The starting design is a 71-residue helical minibinder, for which no reliable placement on the target can be found. That target is an HPt domain-containing protein from Rhizobiaceae. The structures and effects on binding described here are computed estimates, with no measurement behind them.

Target sequence: MQEPGKTLDEMTLRERSNIMSMVAEALEETAGQAQEIGDIRYAANSSCLAHTIRGLVSDLSPRELRAATILLEQGISLVASFENRMRGGSTLQ

Starting binder: SEKEKKIIKAFKKLAEKAGIDAEKVVELIEKIFNSKGEEAKELAEELMSISEDMRDLKNIIFAIVEMVENS

Predicted starting complex, target first:
């Protein structure tokens, strides 16, 4: 029910790393799905973001928290936008 | 650093897929990582001007600038 944002501010570094890894994994999945349907621009964008997040999370430091938050919020938004288009973006059937 | 190399590889792969000059993209990202303040912002603007594909990555590029300013 609750979305990231307020929760991110209160998380430990470990919890943030876990969330970032989950989002990167989701971005990799949506990139694969987008590539299958021919949305090459979305696939490339999603993949680039996923790899950027994984690079940052591999050695996340406290001074990088703002950059991590920006990337995480973008990742969540990008995944939600794709899923909205693919599975539940239009009216219910 | 290891983080920087992973990020550079991600941009390189995107540039190759999009048909953009990957060497120029890598060069600009490397310059951003080795720059300071206003220079990083100017380089980010130059990177975004290469194509719509780079402009779509504006927020990722902005996050890179934030990492440089806080290092």
């Amino acid at each position: 029910m609750q979305e990231p944002g307020k929760t991110l501010d209160e998380m430990t570094l470990r919890e943030r790393s876990n969330i970032m890894s989950m989002v990167a994994e989701a971005l990799e999945e949506t990139a694969g799905q987008a590539q299958e349907i021919g949305d090459i621009r979305y696939a490339a964008n999603s993949s680039c973001l996923a790899h950027t997040i994984r690079g940052l999370v591999s050695d996340l430091s406290p001074r990088e928290l703002r950059a991590a938050t920006i990337l995480l919020e973008q990742g969540i938004s990008l995944v939600a936008s794709f899923e909205n288009r693919m599975r539940g973006g239009s009216t219910l059937q | 650093s290891e983080k920087e190399k992973k990020i550079i590889k991600a941009f390189k792969k995107l540039a190759e897929k999009a048909g953009i000059d990957a060497e120029k993209v890598v060069e600009l990202i490397e310059k951003i990582f080795n720059s300071k303040g206003e220079e990083a912002k100017e380089l980010a603007e130059e990177l975004m001007s290469i194509s719509e594909d780079m402009r779509d990555l504006k927020n990722i590029i902005f996050a890179i600038v934030e990492m440089v300013e806080n290092s």

Each round edits the parent sequence, the best design up to that point, and is compared with it. Residues belong to the binder unless identified as the target's.

## Round 1: positions 57 and 60

Q: Would L57Q+I60A hurt the binder's grip on the target?

A: No, the predicted grip improves greatly, and a definite pose appears. In the binder's fourth helix, Q57 hydrogen-bonds to the side chain and backbone of target N45 and rests against target C48. A60 only grazes target L49, T52 and L71. Glutamine offers polar bonds that leucine cannot, and alanine may relieve crowding, though their contributions cannot be separated. Both enter the parent sequence.

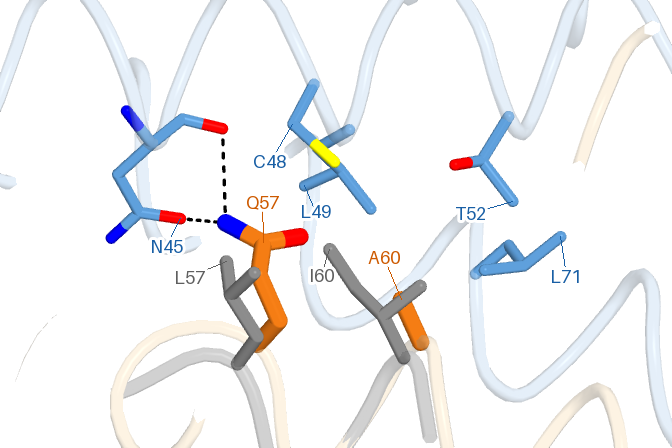
L57Q+I60A near target N45, C48, L49, T52 and L71, with old side chains gray, new ones orange and target residues blue. Throughout, dashed lines are the polar contacts of just the one model drawn; the discussion ignores those that don't recur across predictions.

## Round 2: positions 10, 14 and 66

Q: True or false: A10E+L14F+E66L makes the binder weaker.

A: True, it is predicted to be much weaker, with no dependable pose. In the parent sequence, first-helix A10 lies against target H51, and L14 against target A44 and C48. Fourth-helix E66 meets target R66, A67 and I70, forming a salt bridge with the arginine. Leucine cannot keep that bridge, and glutamate may not fit at position 10, but no single edit can be blamed. All are dropped.

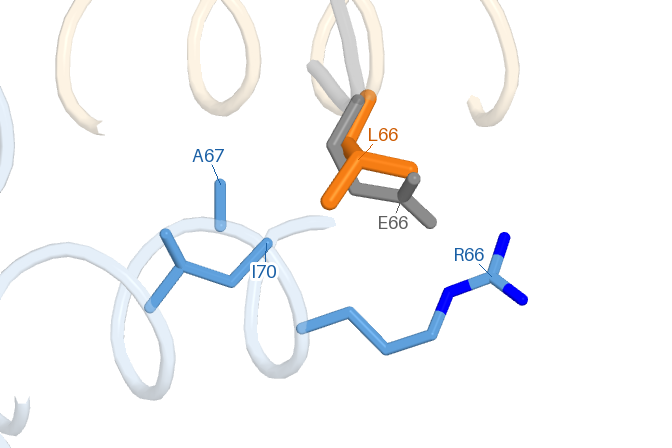
E66L with target R66, A67 and I70.

## Round 3: position 14

Q: Does L14F alone improve or worsen binding?

A: It worsens predicted binding. The phenylalanine keeps leucine's contacts with target A44 and C48 and adds target N45, while E52 loses its salt bridge to target R41. The larger ring may shift the helices slightly, costing more than its added contact returns. The parent sequence stays.

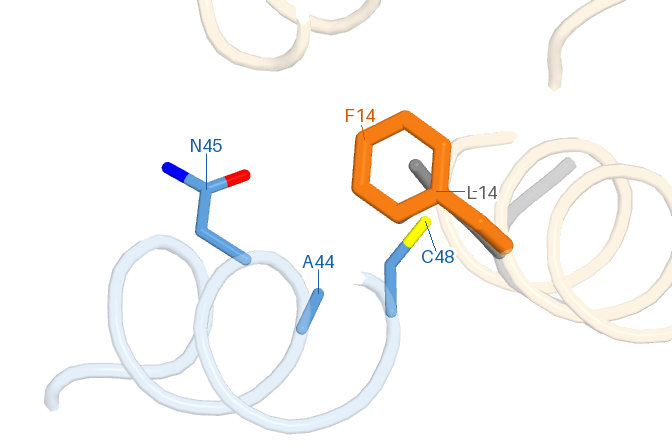
L14F beside target A44, N45 and C48.

## Round 4: position 59

Q: In which direction does N59P move binding, if at all?

A: Downward: computed binding deteriorates. N59, in the fourth helix, hydrogen-bonds to target Q74. Proline still touches that glutamine but cannot make the bond. It also lacks the backbone hydrogen a helix needs, so distortion may contribute. N59 is retained.

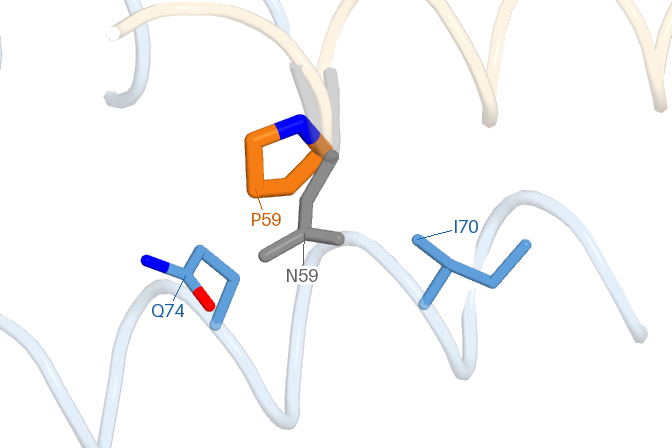
N59P near target I70 and Q74.

## Round 5: positions 14 and 55

Q: If we swap in L14F+R55Q, does the binder hold on any differently?

A: Yes, it is predicted to hold on better. F14 again spans target A44, N45 and C48, and the bridge from E52 to target R41 again disappears. The difference from round 3 is R55Q, so that fourth-helix edit appears responsible for the turnaround, at least alongside F14. Contacts do not explain why, since neither R55 nor Q55 touches the target consistently. Both edits are carried forward.

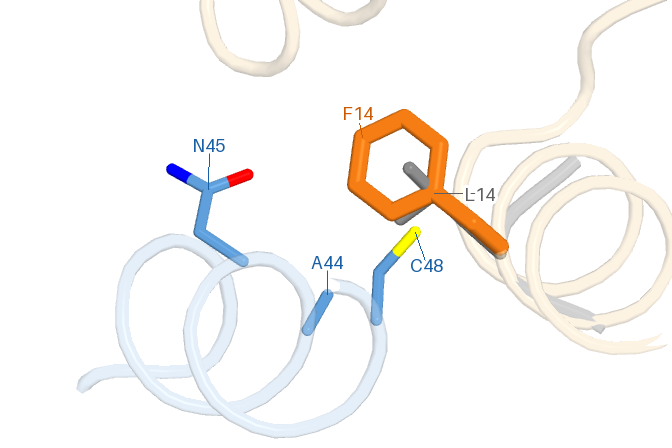
L14F against target A44, N45 and C48.

## Round 6: positions 10 and 11

Q: Is binding enhanced by A10E+F11K?

A: No, predicted binding is sharply diminished, and the pose becomes uncertain. A10 had rested on target H51 and F11 on target C48. Two long, charged side chains now replace nonpolar ones, and burying charges is costly. A10E also featured in round 2, which makes it suspect without isolating it. Neither edit is kept.

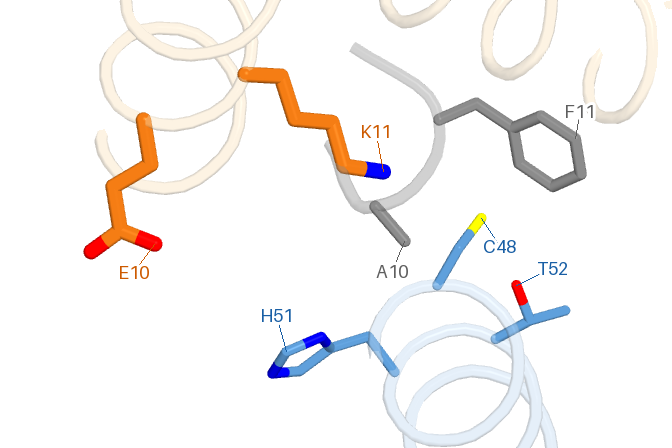
A10E+F11K, laid onto the parent sequence's pose, with target C48, H51 and T52.

## Round 7: positions 59 and 66

Q: Would N59G+E66D loosen the binder's grip?

A: No, binding is expected to hold steady. Glycine gives up the hydrogen bond to target Q74, only brushing it and target I70. The shorter D66 preserves the salt bridge to target R66 and bonds to the backbone of target A67. Around target N45, Q57 gains a backbone hydrogen bond while D56 loses a bond, and M67 reaches target E64. Gains and losses may cancel. The parent sequence is unchanged.

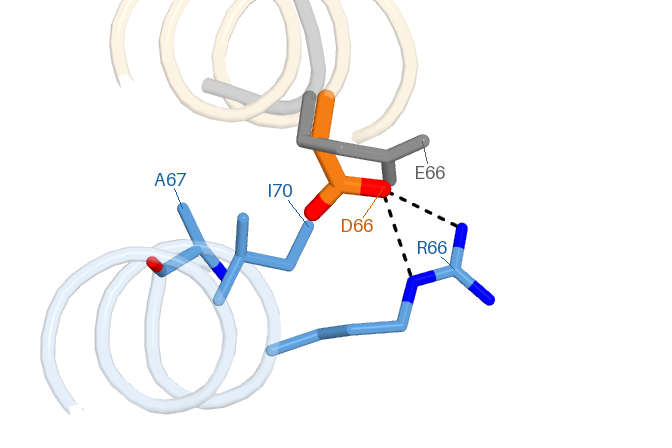
E66D with target R66, A67 and I70.

## Round 8: position 70

Q: True or false: N70S weakens the binder.

A: False, it becomes a stronger binder in the prediction. At the end of the fourth helix, N70 makes only glancing contact with target R63 and R66. Serine settles against R63, in a target loop, and hydrogen-bonds to its backbone. The smaller side chain plausibly fits this loop more closely. N70S joins the parent sequence.

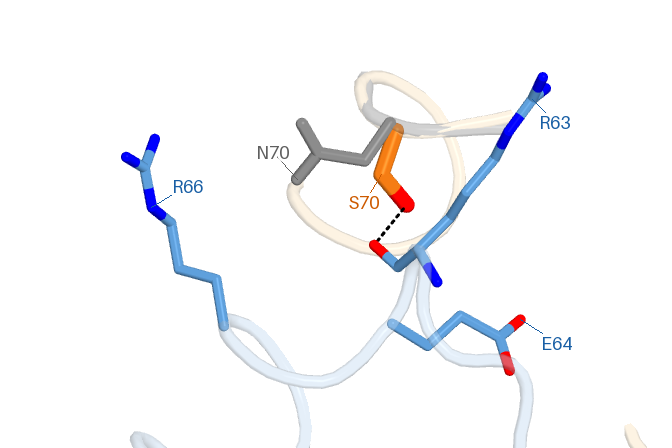
N70S near target R63, E64 and R66.

## Round 9: positions 14 and 52

Q: Is F14M+E52D better or worse for binding?

A: Much worse, according to the prediction. Methionine keeps target A44 and C48 but loses the ring's contact with target N45. D56 also loses its bond and contact with that asparagine, although Q57 gains a bond to its backbone. Position 52 hardly reaches target R41 with either acid. A flexible chain may support this patch less well than a rigid ring, but E52D could share the blame. Both are discarded.

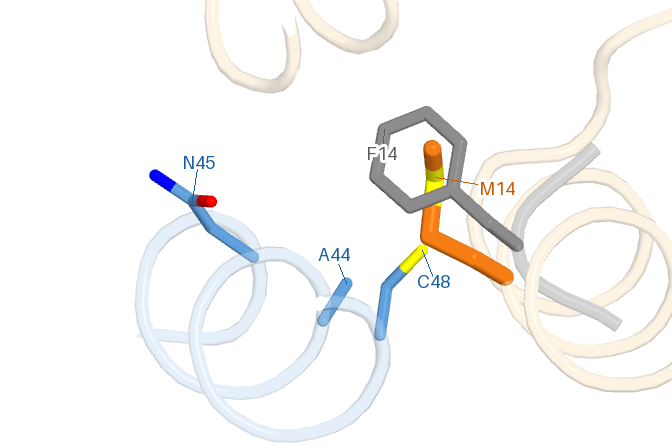
F14M beside target A44, N45 and C48.

## Round 10: position 67

Q: Which way, if any, does binding shift with M67L?

A: Predicted binding goes down. M67, late in the fourth helix, leans on target L56. Leucine keeps that contact and adds target E64 and A67, so the contacts alone do not account for the decline. Its branched shape may fit less comfortably than pliable methionine. M67 stays.

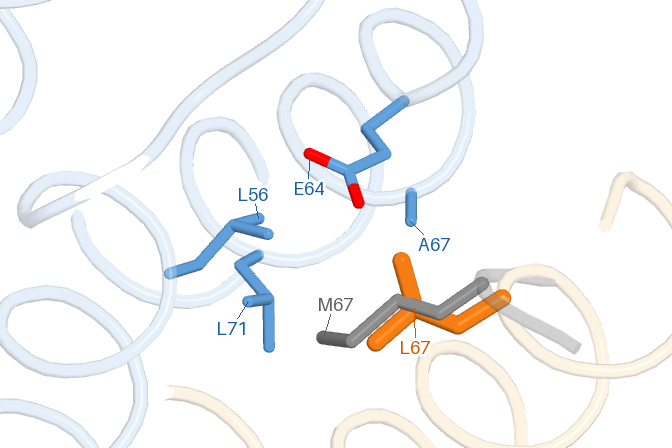
M67L among target L56, E64, A67 and L71.

## Round 11: positions 3 and 63

Q: With K3R+A63P, does the binder's hold change?

A: Yes, it loses much of its predicted hold and can no longer be placed reliably. K3, early in the first helix, had lain along target G55, L56 and D59, bonding to the D59 backbone and pairing with target E64. A63 had nestled against target A67, I70 and L71. Arginine keeps the charge but is bulkier, while proline could disrupt the fourth helix. Either might be responsible, and neither is adopted.

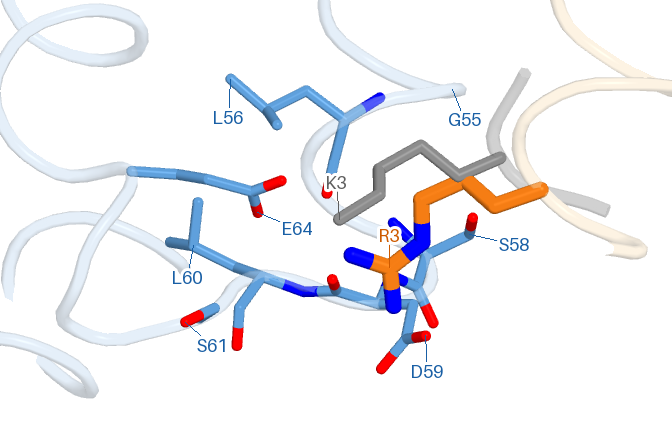
K3R, laid onto the parent sequence's pose, near target G55, L56, D59 and E64.

## Round 12: positions 4, 17 and 18

Q: Does E4K+K17Q+A18L enhance binding?

A: Yes, modelled binding is enhanced. K17 had only skimmed target S47, and A18 had no lasting contact. Now Q17 and L18 both meet target A44, extending the first helix's footprint, and Q57 gains a bond to the backbone of target N45. Position 4 has no persistent partner before or after. Covering the small, nonpolar alanine is a plausible benefit, though no edit is isolated. All three pass into the parent sequence.

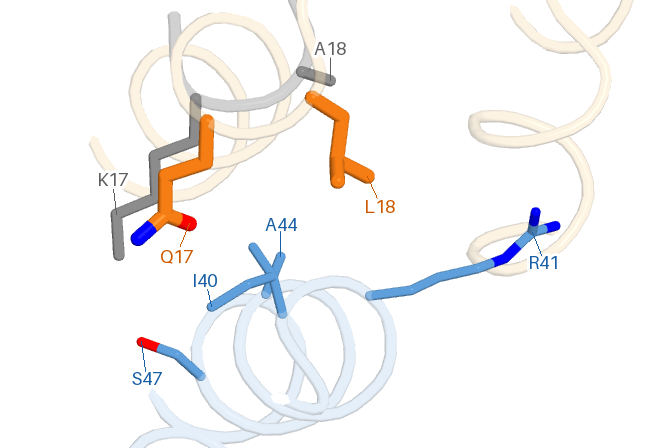
K17Q+A18L near target I40, R41, A44 and S47.

## Round 13: position 56

Q: Would D56S harm the binder's grip?

A: No, the computed grip stays about the same. D56, in the fourth helix, forms a salt bridge with target R41 and touches target N45. Serine trades the bridge for a hydrogen bond to that asparagine, while D53 gains contact with the arginine. This site seems to accept either polar arrangement. The parent sequence keeps D56.

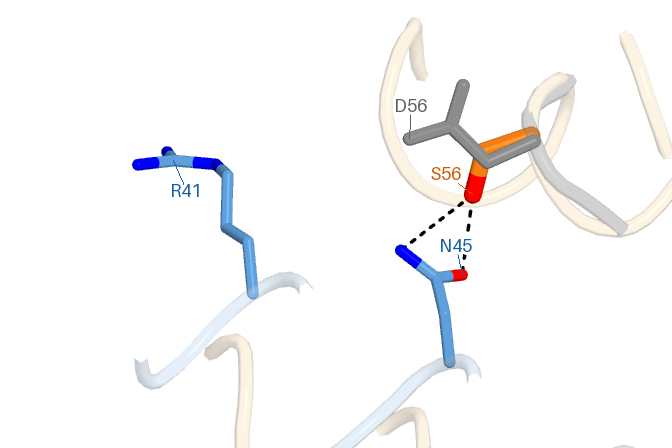
D56S with target R41 and N45.

## Round 14: positions 66 and 70

Q: True or false: E66R+S70V makes a weaker binder.

A: False; its predicted binding barely shifts. The binder's new arginine still touches target R66 and A67, but two positive charges now sit where the salt bridge was. Valine keeps serine's contacts with target R63 and E64 without the backbone hydrogen bond. Neither polar interaction seems essential, so round 8 may owe more to fit than to bonding. These edits are not carried forward.

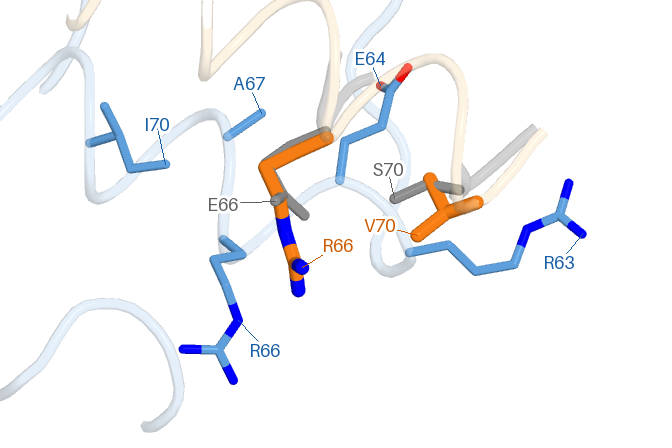
E66R+S70V near target R63, E64, R66, A67 and I70.

## Round 15: positions 57, 59 and 70

Q: Does Q57L+N59G+S70N improve or worsen binding?

A: It is predicted to worsen it. L57 touches target N45 and C48 but cannot form glutamine's hydrogen bonds, and G59 loses the bond to target Q74. N70 retains a backbone-mediated bond to target R63 but loses contact with target E64, while A10 picks up target C48. Since N59G was tolerated alongside E66D, the reversals at 57 and 70 are likelier causes. The parent sequence stands.

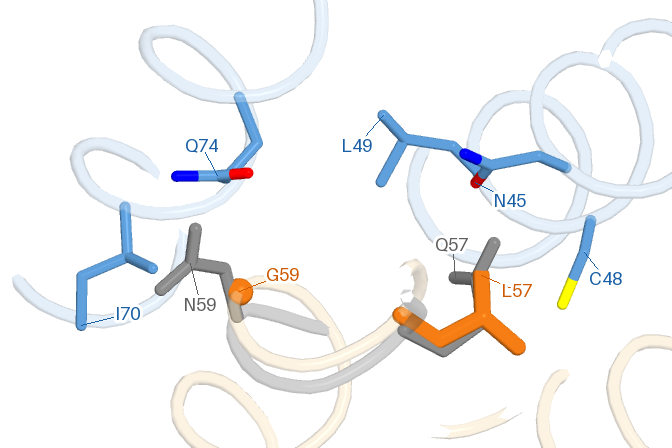
Q57L+N59G with target N45, C48, L49, I70 and Q74.

## Round 16: positions 11 and 14

Q: What is the direction of any change with F11R+F14M?

A: Steeply downward, in the prediction. R11 scarcely reaches target C48, where phenylalanine had rested, although M14 keeps target A44, N45 and C48. K6 loses target S58, and I7 loses target T52. D53 exchanges its salt bridge with target R41 for a backbone-mediated bond, and K3 gains contact with target E64. Removing both rings may unsettle the first helix. Neither edit is kept.

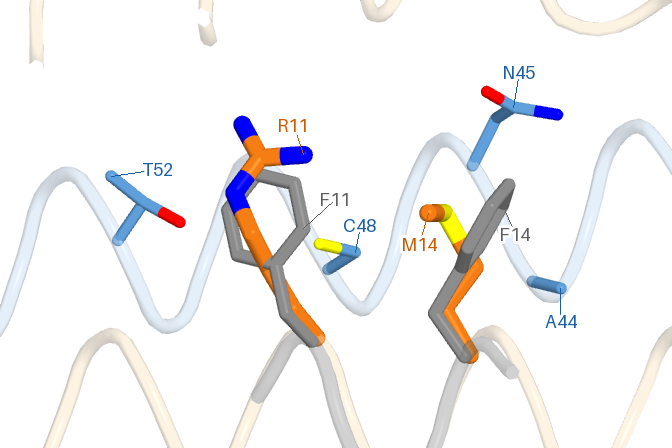
F11R+F14M near target A44, N45, C48 and T52.

## What the target wants

The best design comes from round 12 and carries E4K+L14F+K17Q+A18L+R55Q+L57Q+I60A+N70S. It has a confidently modelled interface and far better predicted binding than the start.

Final binder: SEKKKKIIKAFKKFAEQLGIDAEKVVELIEKIFNSKGEEAKELAEELMSISEDMQDQKNAIFAIVEMVESS

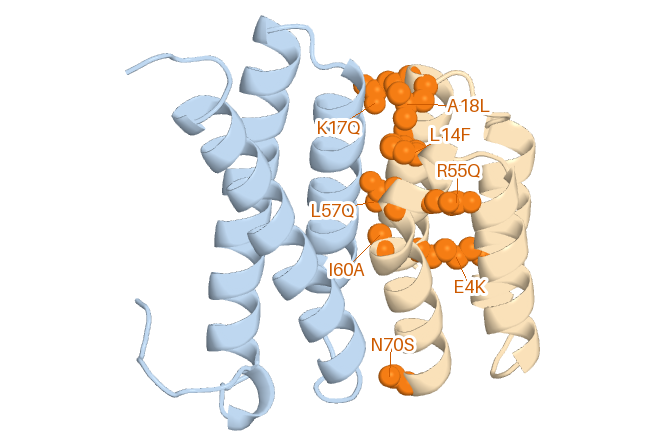
The final complex, with the target pale blue, the binder pale orange and side chains that differ from the start as orange spheres.

The predictions favor a largely nonpolar first-helix face, with I7, A10, F11, F14 and L18 covering target T52, H51, C48 and A44. Q17 adds to that cover, and K3 meets the target loop at D59 and E64. The preference for F14 is conditional, since it scores a gain only together with Q55.

On the fourth helix, they favor a hydrogen-bonding glutamine at 57 for target N45, small alanines at 60 and 63, methionine at 67 against target L56, and compact serine at 70 beside target R63. D53 and D56 pair with target R41, N59 with target Q74 and E66 with target R66, though 56, 59 and 66 tolerate some alternatives.

The predictions argue against proline in the fourth helix and leucine at 67. They also disfavor charges at 10 or 11, methionine at 14 and arginine at 3, although these, like proline at 63, appear only in combinations.